Changing a minibinder against a DinB family protein

Our target is a DinB family protein from Cytophagales.

Here is its sequence: MITKSTAKMKDQLKDWFSYNHEANERFMEILTRGEGVPDKPLSLLSHILNAHQIWLDRIYTTGSTSRKPWQQIERVDLAATNNEVYQQTGVYLQAERFGMGLQRPITYSNTQGVRFENTIQEIYMHILFHSAYHRGQIALLLREQGIDPPLSDYIFFKRELQSTTQRSA

And here is our starting minibinder: GIEEDKKFLEKFKGREPKYLNWHVRFQKNYLEHSPDPKDKEYLEEFLEFLKILKKFVEKYFPGEEEIMKIVEESIEIVEKYLAAQ

Backbone model:
């Protein structure tokens, strides 16, 4: 029962991170079009990806990373960075045993040296919520500039999968 | 079970070494910070997995010195826990 429940949650997280990767790709495509790329929306997208990598680094390097949360990521590197964090996230989710549990606690320090502890599941949920929060900020900024943001709600992602599955059945 | 873990390792064949590097780093970080050192059966199973992983690295990732170092360090950690029983 407990093992089956953990396997279901890992499958759910895989689905949620697949959505997260796609959502980031959709915003990236809009933000990298043309020469008039907005600075703030691009900084927010960079922050989404940097924060994702920083959390992953805490999981296996005890927080020894030089990556800065608000460091600008070059346009040419955005797609590769999004793919890298997605793939790295997936490596943890593929295994069930030997230290790869969702309730495993991770101890880390913030920039002021204060120690905290969170489970892998809490960290992964935070990455998802944090990314969605900032994508919402990007969407608002795009609309203020007369640019339609992409369709990036999770439920639309699931509807697209349902349409594909029903046609294949 | 160990047979499922062997099947899991097959997923790394033909992929870039960095994916296995991430996996072994996750496992070593766990061993350094989280395991119950008194769970002898679990630690013995973990050690068996690590020995299988070491052979897998020797066969399919020859020359990946950092990956092998991490796996060997993980083996040493588990052996120290078992010796302390």
């Amino acid at each position: 029962m407990i093992t089956k429940s953990t396997a279901k949650m890992k499958d759910q997280l895989k689905d949620w991170f697949s959505y997260n990767h796609e959502a980031n790709e959709r915003f990236m495509e809009i933000l990298t079009r043309g020469e008039g790329v907005p600075d703030k929306p691009l900084s927010l997208l960079s922050h989404i990806l940097n924060a994702h990598q920083i959390w992953l680094d805490r999981i296996y390097t005890t927080g020894s990373t030089s990556r800065k949360p608000w460091q600008q990521i070059e346009r040419v590197d955005l797609a590769a960075t999004n793919n890298e964090v997605y793939q790295q996230t997936g490596v943890y989710l593929q295994a069930e045993r030997f230290g790869m549990g969702l309730q495993r606690p991770i101890t880390y320090s913030n920039t002021q040296g204060v120690r905290f502890e969170n489970t892998i599941q809490e960290i992964y949920m935070h990455i998802l919520f944090h990314s969605a929060y900032h994508r919402g900020q990007i969407a608002l900024l795009l609309r203020e500039q007369g640019i339609d943001p992409p369709l990036s709600d999770y439920i639309f992602f699931k509807r697209e999968l349902q349409s594909t599955t029903q046609r294949s059945a | 079970g160990i047979e499922e873990d062997k099947k899991f390792l097959e997923k790394f064949k033909g992929r870039e070494p960095k994916y296995l590097n991430w996996h072994v780093r996750f496992q070593k970080n766990y061993l350094e910070h989280s395991p119950d050192p008194k769970d002898k059966e679990y630690l013995e199973e973990f050690l068996e997995f690590l020995k299988i992983l070491k052979k897998f690295v020797e066969k399919y990732f020859p020359g990946e010195e950092e990956i092998m170092k991490i796996v060997e360090e993980s083996i040493e950690i588990v052996e120290k826990y078992l010796a302390a029983q």

All the structures and binding outcomes we discuss are computational predictions, and none has been measured in an experiment.

We begin with D5E/Y42T. In the starting binder, our first parent, D5 forms a salt bridge with target R97, and Y42 rests against target F98. Adding these changes is predicted to make binding much weaker. The candidate cannot be placed reliably on the target, so we have no new contacts to read, and cannot divide the blame.

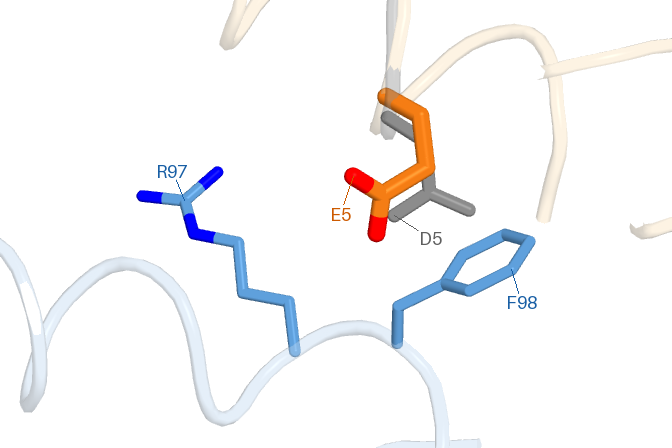
Here is D5E by target R97 and F98, with the old side chain gray, the new one orange and target residues blue. These views use one predicted model apiece and draw its polar contacts as dashes; a bond that most other predictions lack is treated as absent in the text.

Next comes F26M/Y30K/F49V. Binder F26 lies against target I59, Y60, V91, Y92 and M100, binder Y30 against G99 and R104, and binder F49 against F98. The predicted verdict is greatly reduced binding. Again no trustworthy pose emerges; perhaps removing these aromatic rings together strips away too much packing surface.

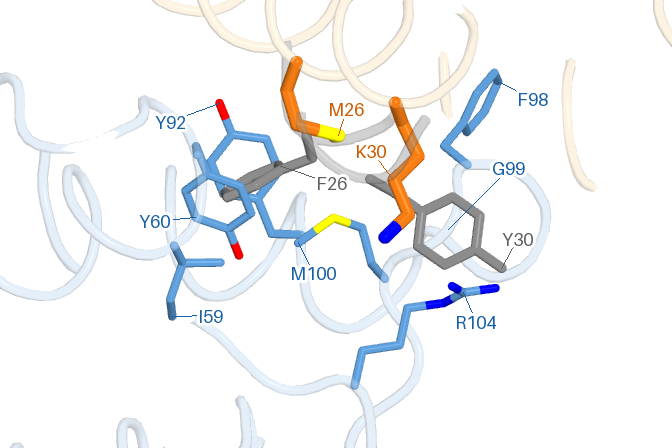
F26M and Y30K appear with target residues including Y60, Y92, M100 and R104.

In I2A/F12L, both changes fall in the binder's first helix, where I2 has no lasting target contact and F12 only grazes target V91. The pair leaves us with a much weaker predicted binder. Yet L12 now packs against V91, binder F26 adds packing with target R104 and I120, and binder Y30 reaches F98. These contacts do not explain the loss.

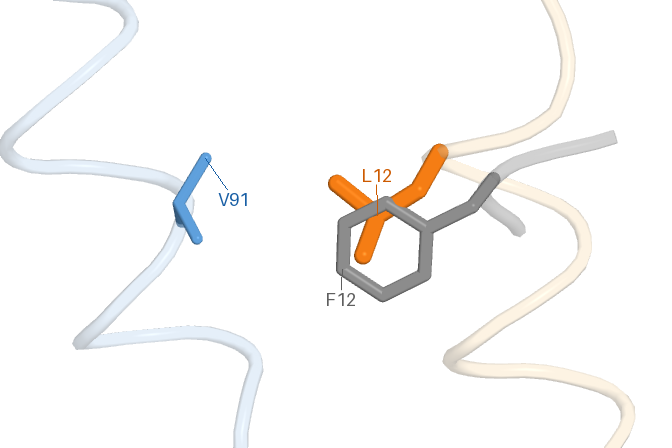
F12L is shown beside target V91.

Now take E45T, in the third helix. The parent's glutamate pairs with target R97 and leans on F98. This change is expected to make binding far weaker. Threonine still touches F98, but the salt bridge goes, as do hydrogen bonds from binder Q27 to F98 and from binder F26 and N29 to target R104. The charge pair probably steadies the wider interface.

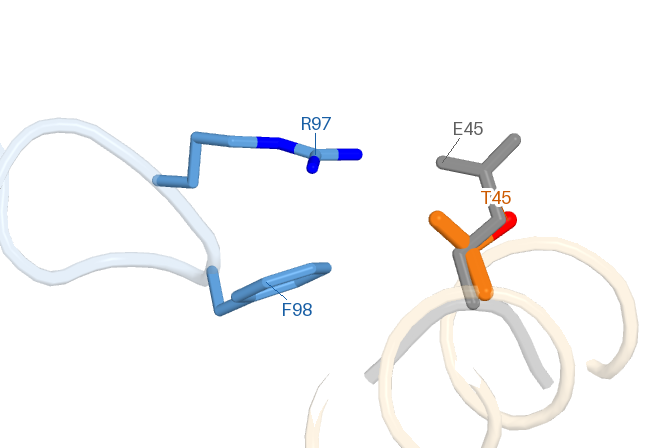
E45T is shown with target R97 and F98.

With F12Q/S34A/F46I, we change binder F12, which brushes target V91, loop residue S34, which has no steady partner, and F46, which sits on target F98. The computed verdict is sharply reduced binding. I46 meets target R97 instead, Q12 and A34 hold no steady contact, and binder F8 loses target Q94 and A95. Losing either phenylalanine could be responsible.

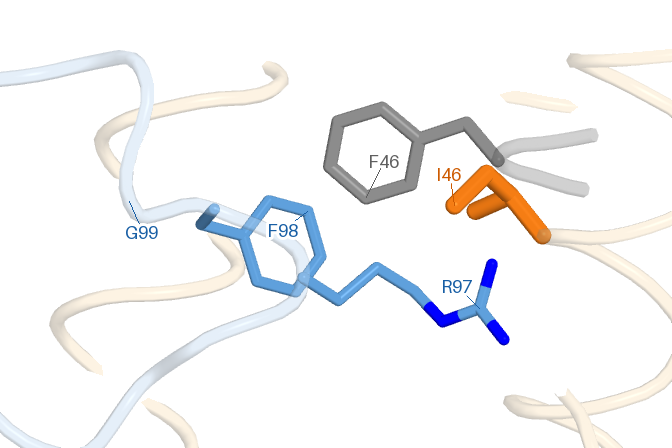
F46I appears beside target R97, F98 and G99.

Consider D5E/F8N/F26M. Binder D5 pairs with target R97, F8 touches target Q94 and A95, and F26, in the second helix, covers the hydrophobic patch around target Y60 and Y92. Together the changes leave us with a stronger predicted binder, which becomes the parent.

The longer E5 hydrogen bonds to the backbone of target E96 and R97 and packs along them and F98. N8 bonds to the backbone of target Q94. The flexible M26 gives up target V91 but keeps I59, Y60, Y92, M100 and the backbone hydrogen bond with R104. Satisfying the target's exposed backbone plausibly helps, though no single change can take the credit.

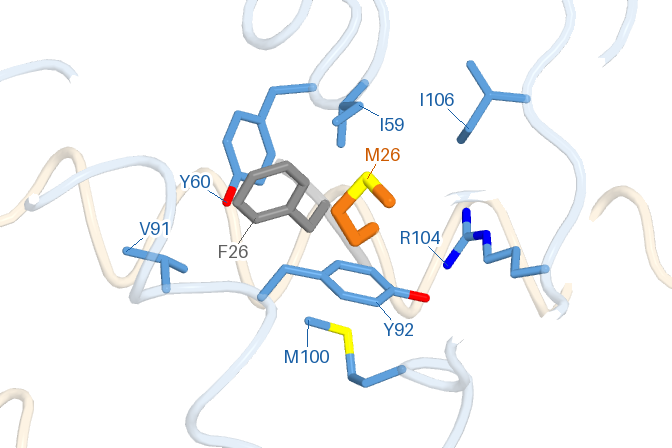
F26M is shown among target residues including I59, Y60, V91, Y92 and M100.

F46L replaces a third-helix ring that lies against target F98. Adding it is predicted to weaken binding greatly. Leucine still reaches F98, but the binder shifts on the target. Being hydrophobic seems insufficient here, and the shape of phenylalanine may help set the pose.

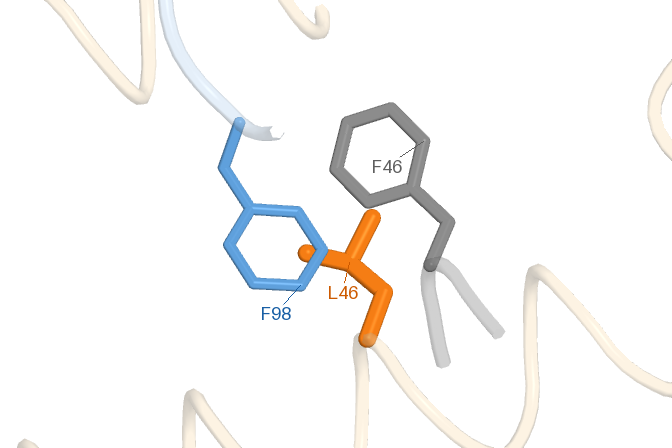
F46L is shown against target F98.

R15Q alters a binder loop residue that hydrogen bonds to target Q87. The verdict is essentially unchanged predicted binding, so we keep the parent. Glutamine bonds to target Q94 instead, suggesting that a neutral polar group can stand in for the charge.

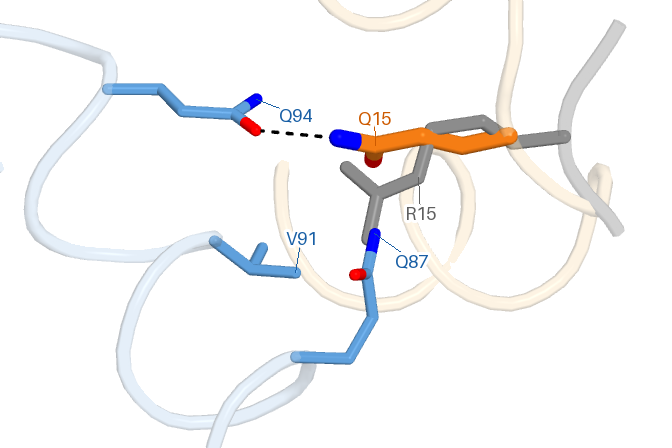
R15Q appears with target Q87, V91 and Q94.

Now we try F12Q alone. In this parent, the ring packs against target V91 and Q94. The change leaves the binder much weaker in the prediction. Glutamine only skims Q94, and binder Y19 loses its hydrogen bond to target E84. The broad ring itself probably matters, since leucine here also fared badly, albeit alongside I2A.

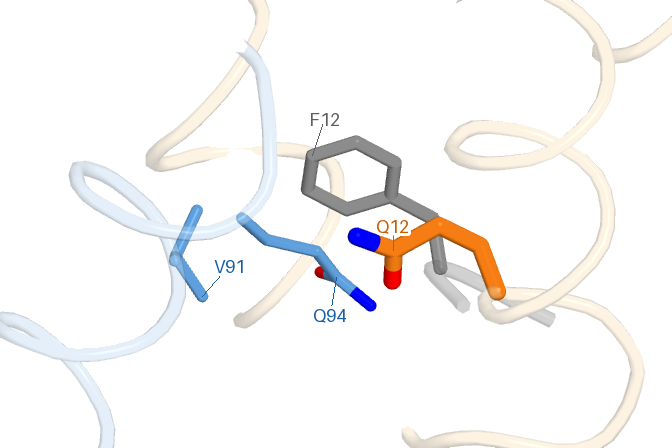
F12Q is shown by target V91 and Q94.

Q27K/Y42D/F49R changes the binder all around target F98: Q27 hydrogen bonds to its backbone, while Y42 and F49 press against it. We expect far weaker binding with these changes. No dependable pose is found. Surrounding a hydrophobic ring with charges is a likely cost, although we cannot separate their effects.

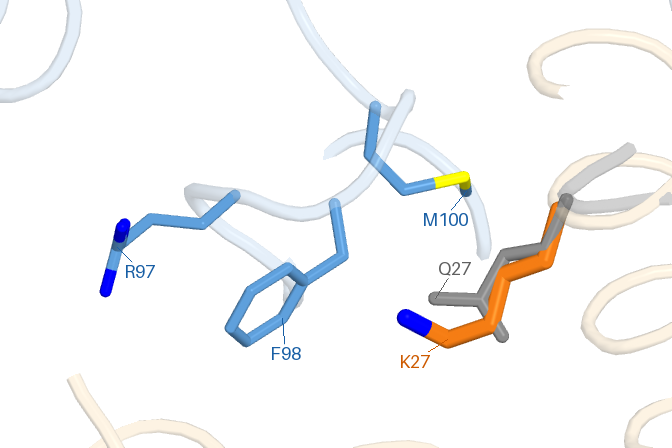
Q27K appears near target R97, F98 and M100, with the candidate laid onto the parent's pose.

In E5G/Y42N, we replace the binder glutamate that bonds to the backbone of target E96 and R97, and the tyrosine on target F98. The modeled verdict is greatly reduced binding. Glycine scarcely reaches F98, asparagine has no steady contact, and the pose shifts. A new salt bridge from binder E4 to R97 apparently cannot make up for the lost grip on this loop.

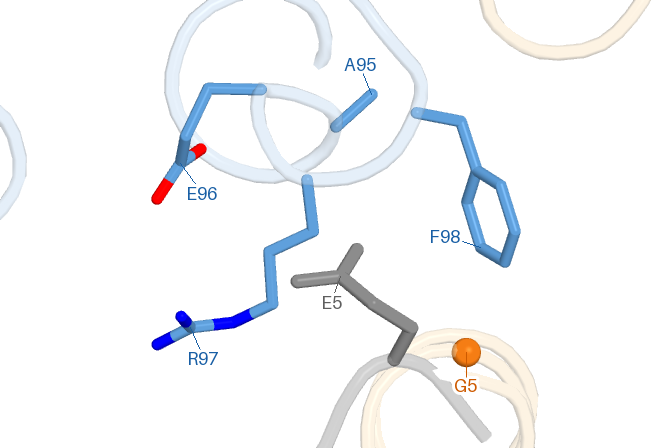
E5G is shown along target A95, E96, R97 and F98.

E45Q/F46Y alters binder neighbors that both touch target F98, with E45 also bridging to target R97. This leaves a far weaker binder, by prediction. Q45 offers R97 a neutral hydrogen bond, Y46 stays on F98, and binder Q27 loses its bond to the F98 backbone. That echoes E45T and points to the missing charge, though the added hydroxyl may contribute.

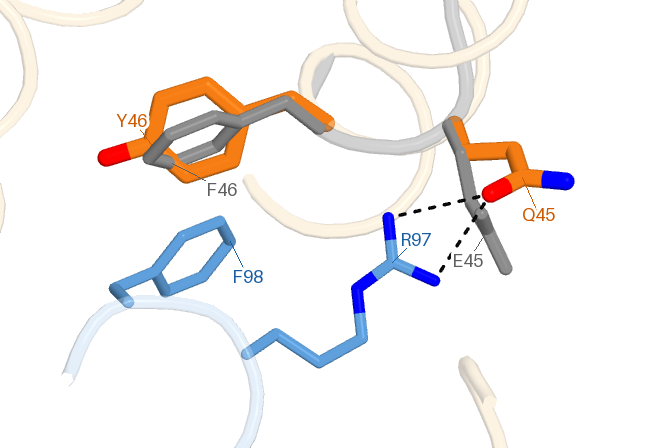
E45Q/F46Y appears by target R97 and F98, with the parent laid onto the new pose.

Back in the first helix, N8L replaces the amide that hydrogen bonds to the backbone of target Q94. Adding it is expected to make binding weaker. Leucine packs against target A95, but its side chain cannot hydrogen bond, and that bond seems worth more than the new packing.

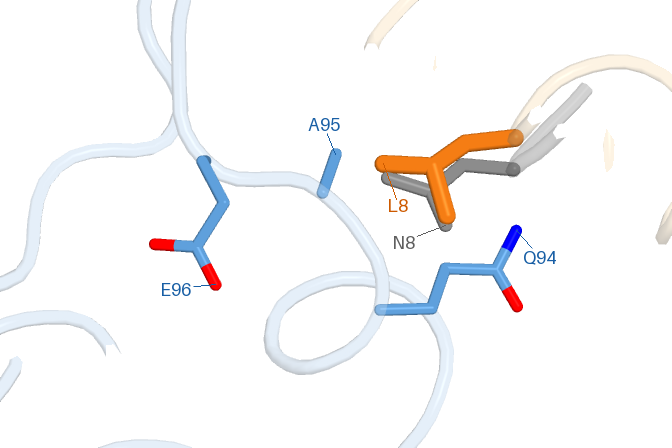
N8L is shown with target Q94, A95 and E96.

H23Y/N29S takes us to the second helix, where H23 touches target M100 and N29 hydrogen bonds to target R104. The predicted verdict is improved binding, and this candidate becomes the parent. Both new residues keep those partners, and binder E5 gains packing against target A95. Tyrosine may cover the methionine better, but the contacts do not tell us which change helps.

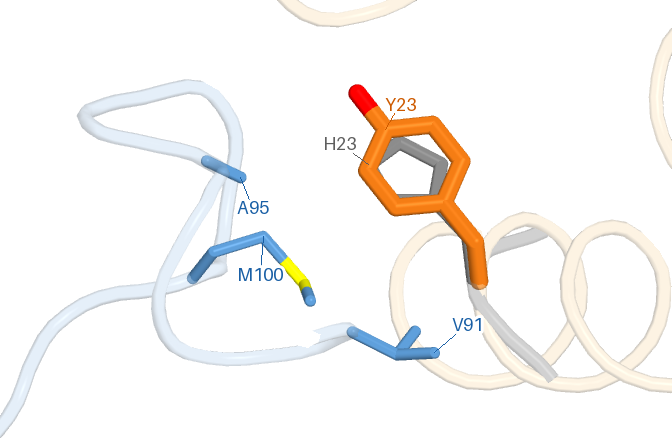
H23Y appears beside target V91, A95 and M100.

Next door, W22L replaces a tryptophan lying against target Y60 and Q88. It leaves the binder stronger in the model, so we carry it forward. Leucine keeps both contacts, and binder R15 adds a hydrogen bond to target Q94. Perhaps a medium-sized side chain fits more comfortably while still reaching its partners.

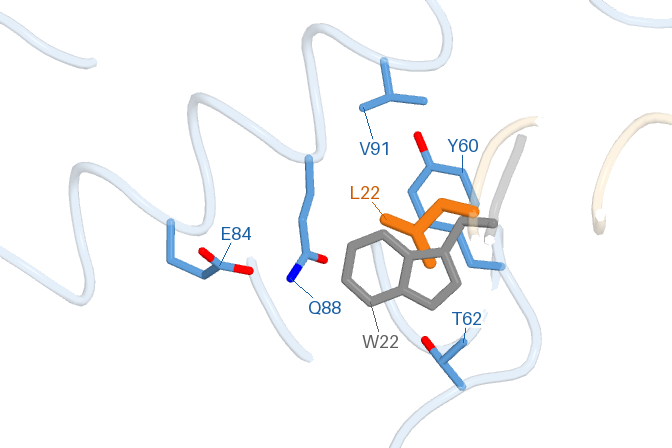
W22L is shown among target Y60, T62, E84, Q88 and V91.

Now consider R25M/S29I/F46Y. Binder R25 hydrogen bonds to the backbone of target T61, S29 bonds to target R104, and F46 rests on target F98. These changes are predicted to make binding much weaker. The binder adopts a different pose, with M25 on target Y60, V91, Y92 and A95, and both I29 and Y46 on F98. Trading directional hydrogen bonds for greasy surfaces may remove what holds the helix in register.

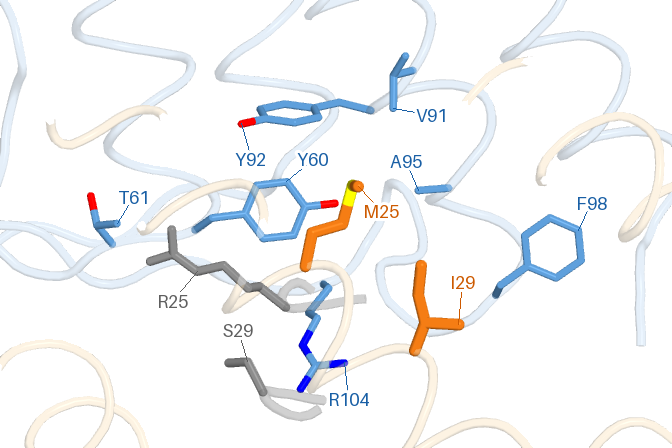
R25M and S29I appear with target residues including Y60, T61, F98 and R104.

In I2M/L22A/Q27F, binder I2 starts on target F98, L22 on target Y60 and Q88, and Q27 bonded to the F98 backbone. The computed verdict is much reduced binding. M2 stays on F98, A22 meets target Y92 instead, and F27 packs against F98 and M100 without the hydrogen bond. Binder E5 also loses its backbone bonds, so a looser hold on the target loop is a plausible cause.

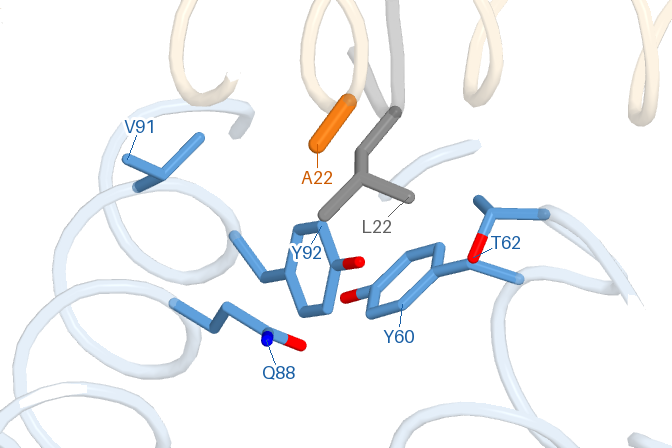
L22A is shown with target residues including Y60, Q88 and Y92.

G1Q adds a side chain at the binder's tip, where glycine just brushes target R97. It leaves an about equally good predicted binder, and the parent stays. Glutamine hardly reaches R97 either, which probably explains the indifference.

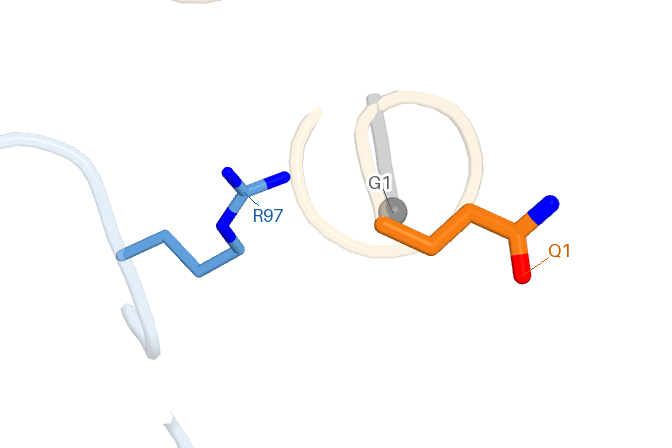
G1Q is shown near target R97.

Our best design therefore carries D5E/F8N/W22L/H23Y/F26M/N29S, and is predicted to bind far better than the start.

Here is its sequence: GIEEEKKNLEKFKGREPKYLNLYVRMQKSYLEHSPDPKDKEYLEEFLEFLKILKKFVEKYFPGEEEIMKIVEESIEIVEKYLAAQ

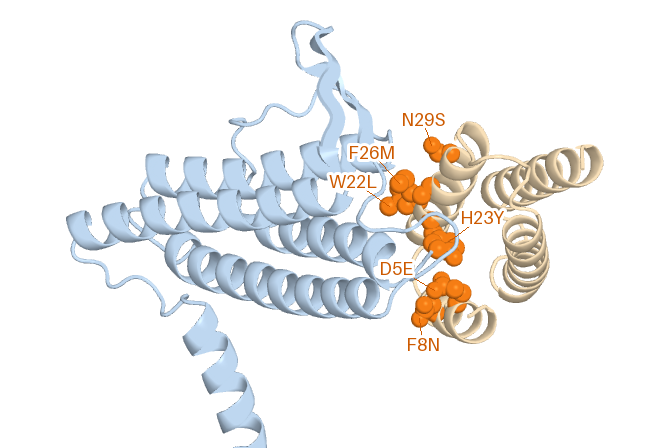
The whole final complex shows the target in pale blue, the binder in pale orange, and side chains that differ from the start as orange spheres.

So what does this target want? The predictions favor a firm hold on its loop around R97 and F98. On the binder, that means a negative charge at 45 and phenylalanine at 46. Grouped changes suggest, less directly, keeping glutamate at 5 and glutamine at 27 to bond with the loop's backbone, and aromatic rings at 42 and 49.

Along the target's neighboring helices, the predictions favor binder F12 against V91 and Q94, asparagine over leucine at 8 for the Q94 backbone, and leucine over tryptophan at 22 against Y60 and Q88. Binder M26 on the hydrophobic patch, Y23 on target M100 and S29 bonded to target R104 are favored too, though only as parts of combinations.

Binder positions 1 and 15 appear to tolerate glutamine. What the predictions discourage is neutralizing binder E45, crowding new charges around target F98, shrinking the rings at binder 12 and 46, and exchanging hydrogen-bonding side chains for hydrophobic ones.